The site on this type I restriction enzyme HsdR N-terminal domain-containing protein, from Spirosomataceae, poses a problem of mixed chemistry. Aromatic and aliphatic side chains from its helices, strands and loops lie among aspartates, amides and backbone groups. A binder has to cover the oily parts without stranding the polar ones.

The target sequence is: MDQLNLPSFDYKVKQVNGKPFIFDIIRKKYVSLSPEEWVRQHFIHLLITYYKYPKSLFAVETGMRYNKMARRTDIMILGRDGLPFLLVECKAPTIRISDATFAQISRYHFTIQPKFLAVTNGLQHFCFQALKGQIAYLDDFPIYQPQSDQEVK

The starting design, an 80-residue minibinder, is: QKNFKVFGLSIKEKRYATLQLALGINAPEFLEKKKNGGDKDFLKSLAKNFKENQGIDFSVEELLKKFERFLEKHPKIFKQ

All structures and binding effects described here come from a prediction model, and none from an experiment. Each step mutates the parent, the best design up to that point, and is judged against it. Mutated residues belong to the binder, and the partners they touch belong to the target.

## Step 1: K14R

K14, in the binder's first helix, rests against target Y137 and forms a salt bridge with D139. With K14R, predicted affinity is essentially unchanged, and the parent stays. Arginine keeps both interactions, as suits another long, positive side chain.

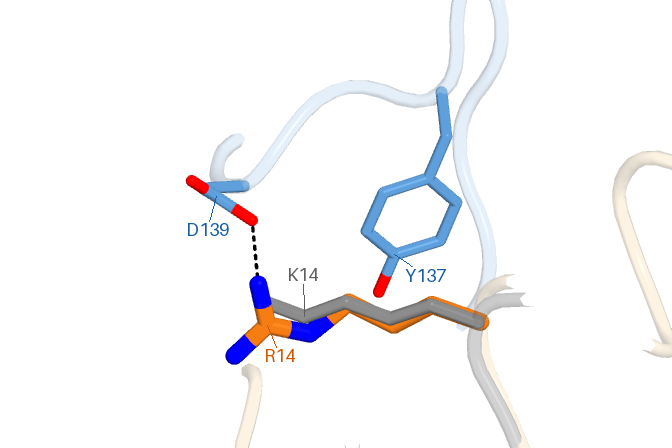
K14R beside target Y137 and D139, with the old side chain gray, the new one orange and target residues blue. Each close-up shows one of several predicted models, with close polar atoms joined by dashes; a bond that most other predictions lack is treated as absent in the text.

## Step 2: F7W, L9K, N53D

In the binder's opening loop, F7 lies against target H125 to C127 and D139 to F141, and L9 against F126 and Y137. N53, in the second helix, grazes Q134. F7W, L9K and N53D together are predicted to bind about as well as the parent and are not kept. W7 hydrogen-bonds to D140 and the D139 backbone, K9 to the H125 backbone, and D53 stays peripheral. Polar gains may offset lost nonpolar contact.

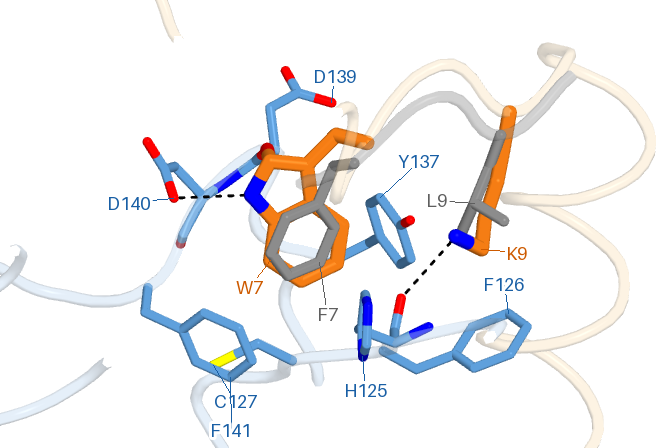
F7W and L9K with target H125, F126, Y137, D139 and D140.

## Step 3: N3S, Y16W, A22Y

Loop residue N3 has no steady partner. In the first helix, Y16 touches target F102 and hydrogen-bonds to the D99 backbone, while A22 just reaches I135. N3S, Y16W and A22Y are predicted to strengthen binding and become the parent. S3 remains free, W16 gives up the hydrogen bond and covers S98 and F102, and Y22 settles against I135. Larger rings plausibly bury more surface, though no mutation can be credited individually.

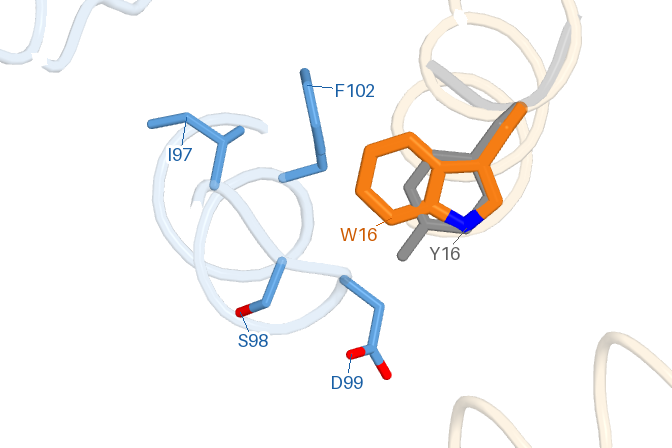
Y16W near target I97, S98, D99 and F102.

## Step 4: V6Q, G24H, I25R

Loop residue V6 touches target H125 and F141. In the first helix, G24 skims S106 and F110, and I25 meets S106, H109 and I135. With V6Q, G24H and I25R, predicted affinity decreases sharply, so the parent stays. Q6 holds only a backbone hydrogen bond to N5. H24 reaches D99, F102 and A103, and R25 retains just H109. Despite new hydrogen bonds, losing hydrophobic contact probably costs more.

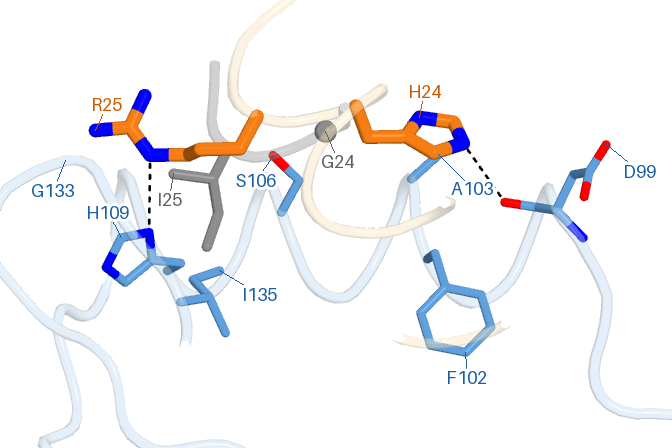
G24H and I25R among target D99, F102, A103, S106, H109 and I135.

## Step 5: F7R, L9D, E13D

F7 lies among target H125, C127 and D139 to F141, L9 touches F126 and Y137, and helical E13 hydrogen-bonds to Q124. F7R, L9D and E13D leave predicted binding about level and are set aside. R7 and D13 hardly engage the target, while D9 takes over bonding to Q124. The contacts do not explain why losing the ring costs so little.

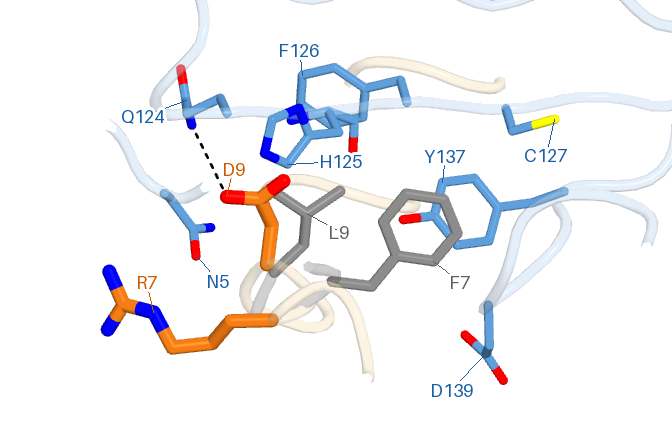
F7R and L9D with target Q124, H125, F126 and Y137.

## Step 6: F4Y

F4, in the opening loop, leans on target L6 and P7. F4Y makes no appreciable difference to predicted affinity and is dropped. Tyrosine also reaches L46 and Y50, but the starting design's phenylalanine did too, so the hydroxyl seems to add little.

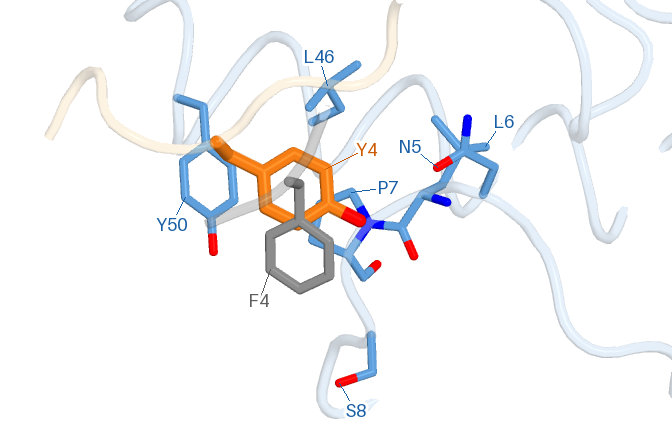
F4Y beside target L6, P7, L46 and Y50.

## Step 7: N49Q

N49, in the second helix, only brushes target Q134. With N49Q the design is about as likely to bind, by the model, and the parent remains. The longer amide hydrogen-bonds to Q134, perhaps merely replacing bonds to water.

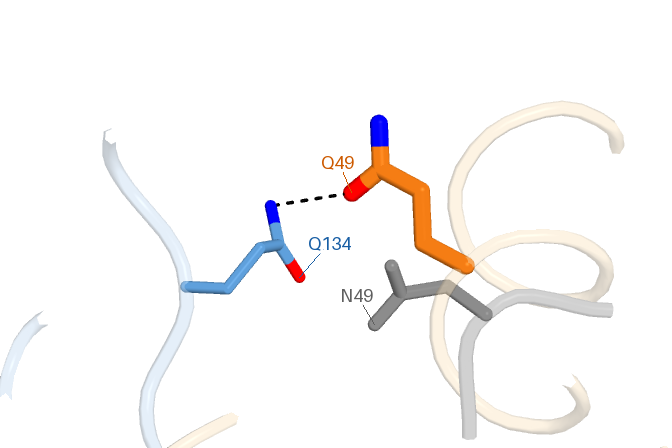
N49Q next to target Q134.

## Step 8: F4M, F7M, F78M

F4 touches target L6 and P7, F7 occupies the patch around H125 and F141, and F78, in the closing loop, touches A103. F4M, F7M and F78M are predicted to leave binding much the same and are not adopted. M4 meets P7, L46 and Y50, M7 preserves the old ring's contacts, and M78 has no steady partner. Flexible methionine can apparently stand in at 4 and 7.

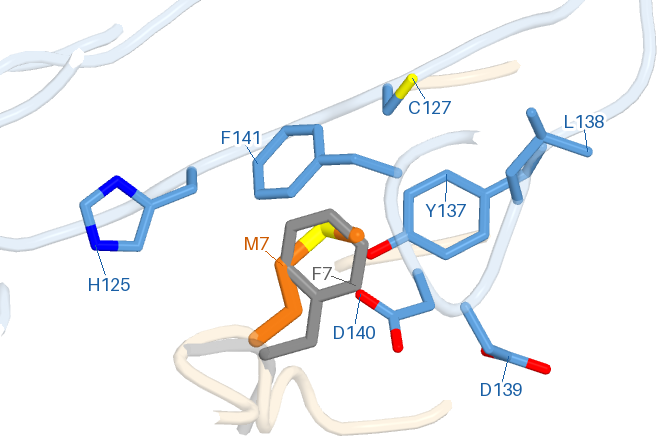
F7M among target H125, C127, D139, D140 and F141.

## Step 9: F4W, F7I, A17V

F4 and F7 start from the same contacts, and A17, in the first helix, faces target F102 and F126. F4W, F7I and A17V are predicted to impair binding and are discarded. W4 adds L46 and Y50, I7 shifts toward Q124 and F126, and V17 trades F126 for F128. Binder W16 and Q20 lose contacts too, suggesting that the added bulk displaces the helix.

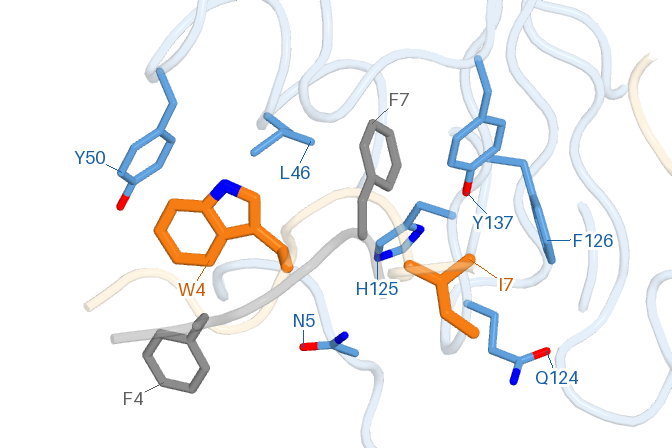
F4W and F7I with target L46, Y50, Q124, H125 and F126, the old binder laid onto the new pose.

## Step 10: K2S, A17M, Y22Q

Loop residue K2 has no steady partner here, A17 faces target F102 and F126, and Y22 covers I135. K2S, A17M and Y22Q are predicted to bind far worse, leaving the parent in place. S2 is unengaged, M17 loses F126, and Q22 hydrogen-bonds to Q134 and the I135 backbone. Crowding at 17 or removal of the ring at 22 could be responsible.

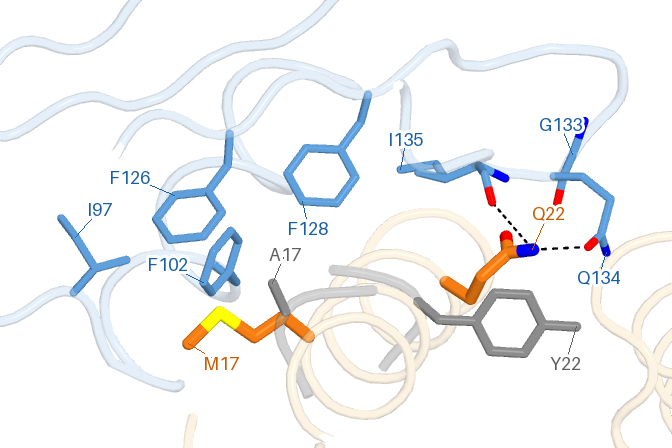
A17M and Y22Q with target F102, F126, Q134 and I135.

## Step 11: F7L, L21G, F78V

F7 sits by target H125 and F141, and F78 by A103. L21, in the first helix, nestles among I105, S106, L117, F128 and I135. F7L, L21G and F78V make the design much less likely to bind, by the model, and are rejected. The binder cannot be placed reliably, so its contacts are unknown. L21G is the chief suspect, since glycine would empty a hydrophobic pocket and loosen the helix.

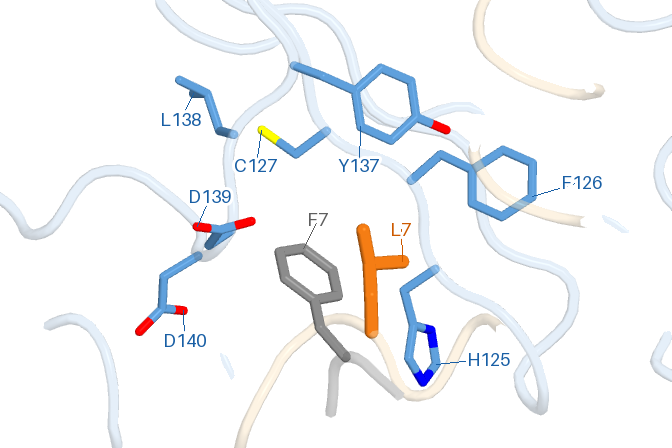
F7L with target H125, F126, C127, D139 and D140.

## Step 12: K14F, K73F, F78I

K14 pairs with target D139 beside Y137, third-helix K73 pairs with D99, and F78 touches A103. K14F, K73F and F78I are predicted to weaken binding greatly and are not retained. F14 keeps only Y137, and neither F73 nor I78 finds a steady partner. Depriving the aspartates of their salt bridges is a likely cause.

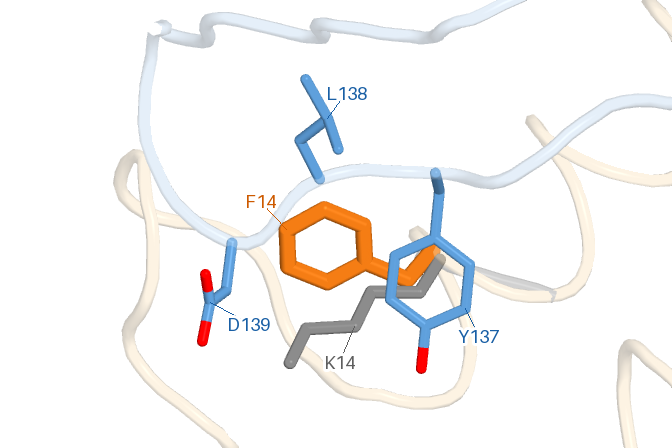
K14F near target Y137, L138 and D139.

## Step 13: I77Y

I77, in the closing loop, touches A103 and R107 on a target helix. Predicted affinity increases with I77Y, which joins the parent. Tyrosine keeps those partners and adds Q104. Its broad ring with a polar tip probably suits a surface where alanine adjoins long polar side chains.

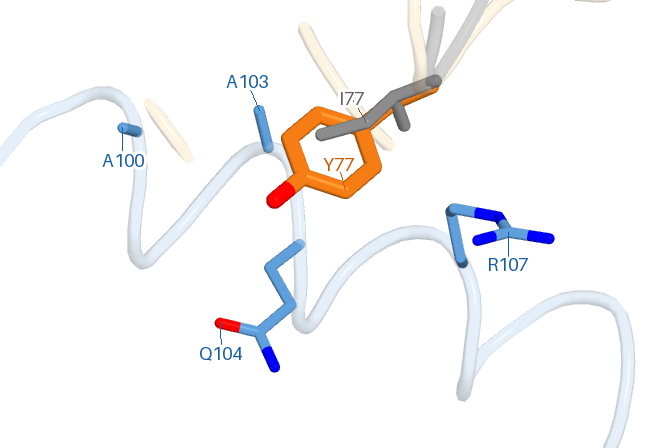
I77Y against target A100, A103, Q104 and R107.

## Step 14: K14R

K14 still meets target Y137 and D139. In the new parent, K14R again has no clear effect on predicted binding, and lysine stays. Arginine reproduces the contacts, so the two cations look interchangeable.

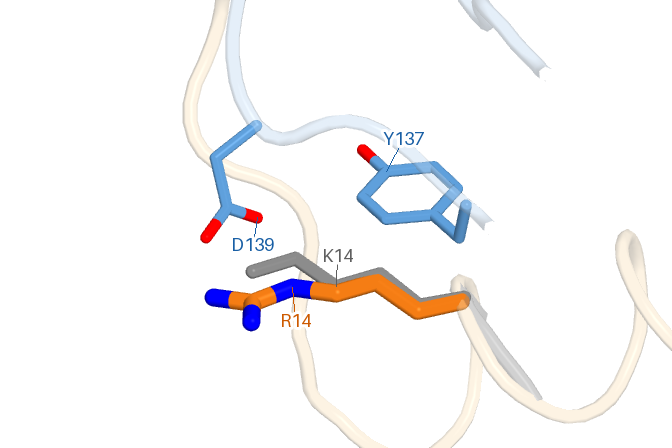
K14R with target Y137 and D139.

## Step 15: A17V, G24A, P28V

Along the first helix, A17 faces target F102 and F126, G24 skims S106 and F110, and P28 touches F110. A17V, G24A and P28V are predicted to impair binding severely and are abandoned. V17 adds Y137, A24 makes only glancing contact, and V28 keeps F110. Binder V6 and E13 lose hydrogen bonds, hinting that larger side chains on this face disturb the fit farther away.

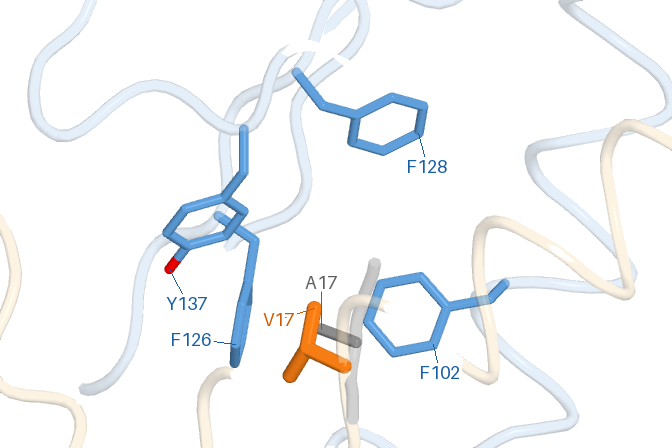
A17V among target F102, F126, F128 and Y137.

## Step 16: K14L, A17R, F78M

K14 meets target Y137 and D139, A17 faces F102 and F126, and F78 touches A103. After K14L, A17R and F78M, predicted affinity decreases steeply, and the parent stands. The model finds no dependable arrangement for the complex. Plausibly, leucine forfeits the salt bridge while arginine forces bulk and charge between aromatic rings.

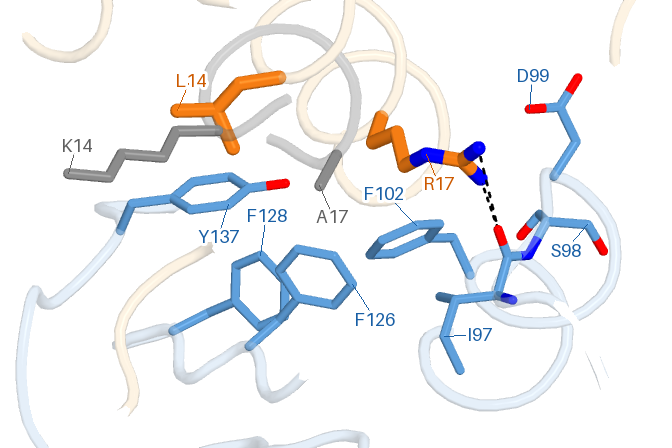
K14L and A17R with target F102, F126, Y137 and D99.

## Step 17: K2Q, V6A, H74I

K2 now touches target Y50, while V6 contacts L46, H125 and F141 and bonds through its backbone to N5. H74, in the closing loop, hydrogen-bonds to D99 beside A100 and A103. K2Q, V6A and H74I are predicted to bind much worse and go no further. Q2 keeps Y50, A6 keeps only H125, and I74 loses D99. An underfilled pocket and a missing hydrogen bond may both contribute.

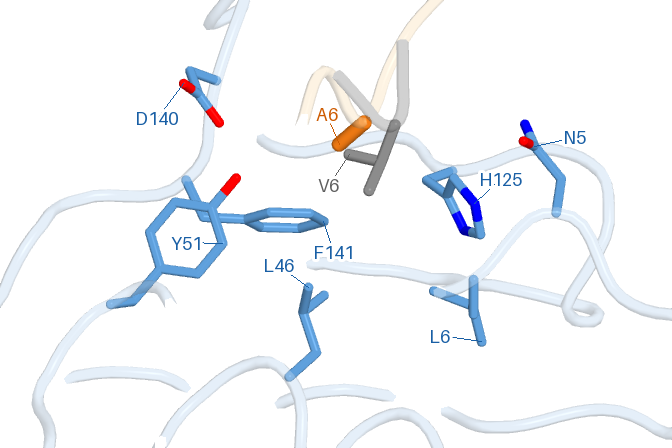
V6A with target N5, L46, H125 and F141.

## Step 18: H74W

H74 lies over target A100 and A103 and hydrogen-bonds to D99. H74W is predicted to weaken binding, so histidine stays. Tryptophan touches the same residues without the hydrogen bond, and binder F78 slips off A103. A compact polar group seems to fit better here.

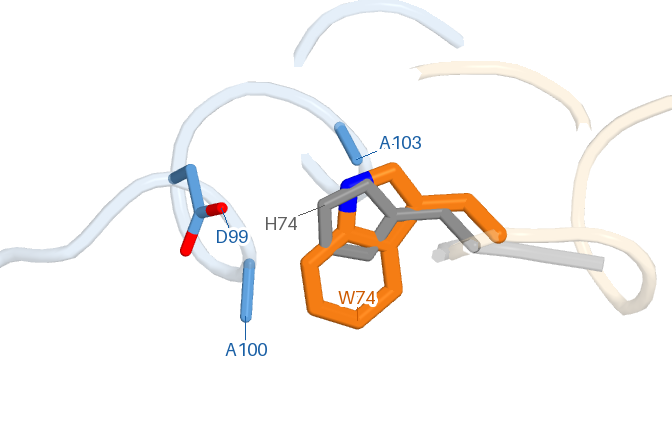
H74W beside target D99, A100 and A103.

## Step 19: V6L, L9N, H74N

V6 contacts target L46, H125 and F141, L9 touches F126 and Y137, and H74 bonds to D99. V6L, L9N and H74N are predicted to improve binding and are carried forward. Binder L6 meets the target's L6, L46 and F141. N9 hydrogen-bonds to Q124, Y137 and the H125 backbone, and N74 preserves the bond to D99. Fuller packing and well-placed amides may both help, but their shares cannot be separated.

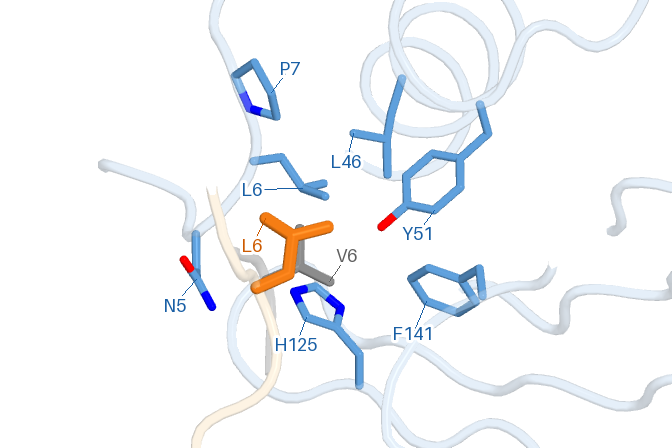
V6L among target N5, L6, L46, H125 and F141.

## What the target asks of a binder

The best design carries N3S, V6L, L9N, Y16W, A22Y, H74N and I77Y. It is predicted to bind far better than the starting design, with a confidently modelled interface.

Its sequence is: QKSFKLFGNSIKEKRWATLQLYLGINAPEFLEKKKNGGDKDFLKSLAKNFKENQGIDFSVEELLKKFERFLEKNPKYFKQ

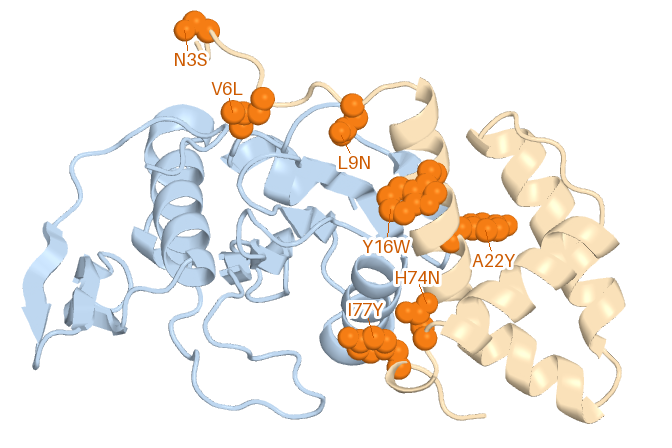
The final complex, with the target pale blue, the binder pale orange and side chains that differ from the start as orange spheres.

The predictions favor a first helix with aromatic rings at 16 and 22 against target F102 and I135, aliphatic side chains at 21 and 25, and small residues at 17 and 24. They favor a cation at 14 facing target D139 and, less certainly, lysine at 73 facing D99.

In the opening loop, the predictions favor leucine at 6 and asparagine at 9, while positions 4 and 7 tolerate several side chains. In the closing loop, they favor a compact hydrogen-bonding residue at 74 and tyrosine at 77 over target A103, Q104 and R107.

They disfavor enlarging 17 or 24, shrinking 6 or 21, putting polar residues at 6 or 25, and replacing the aspartates' partners with hydrophobic groups. Most of these preferences come from combined mutations and remain inferences. The gain from Y77 and the loss from W74 are each predicted in isolation.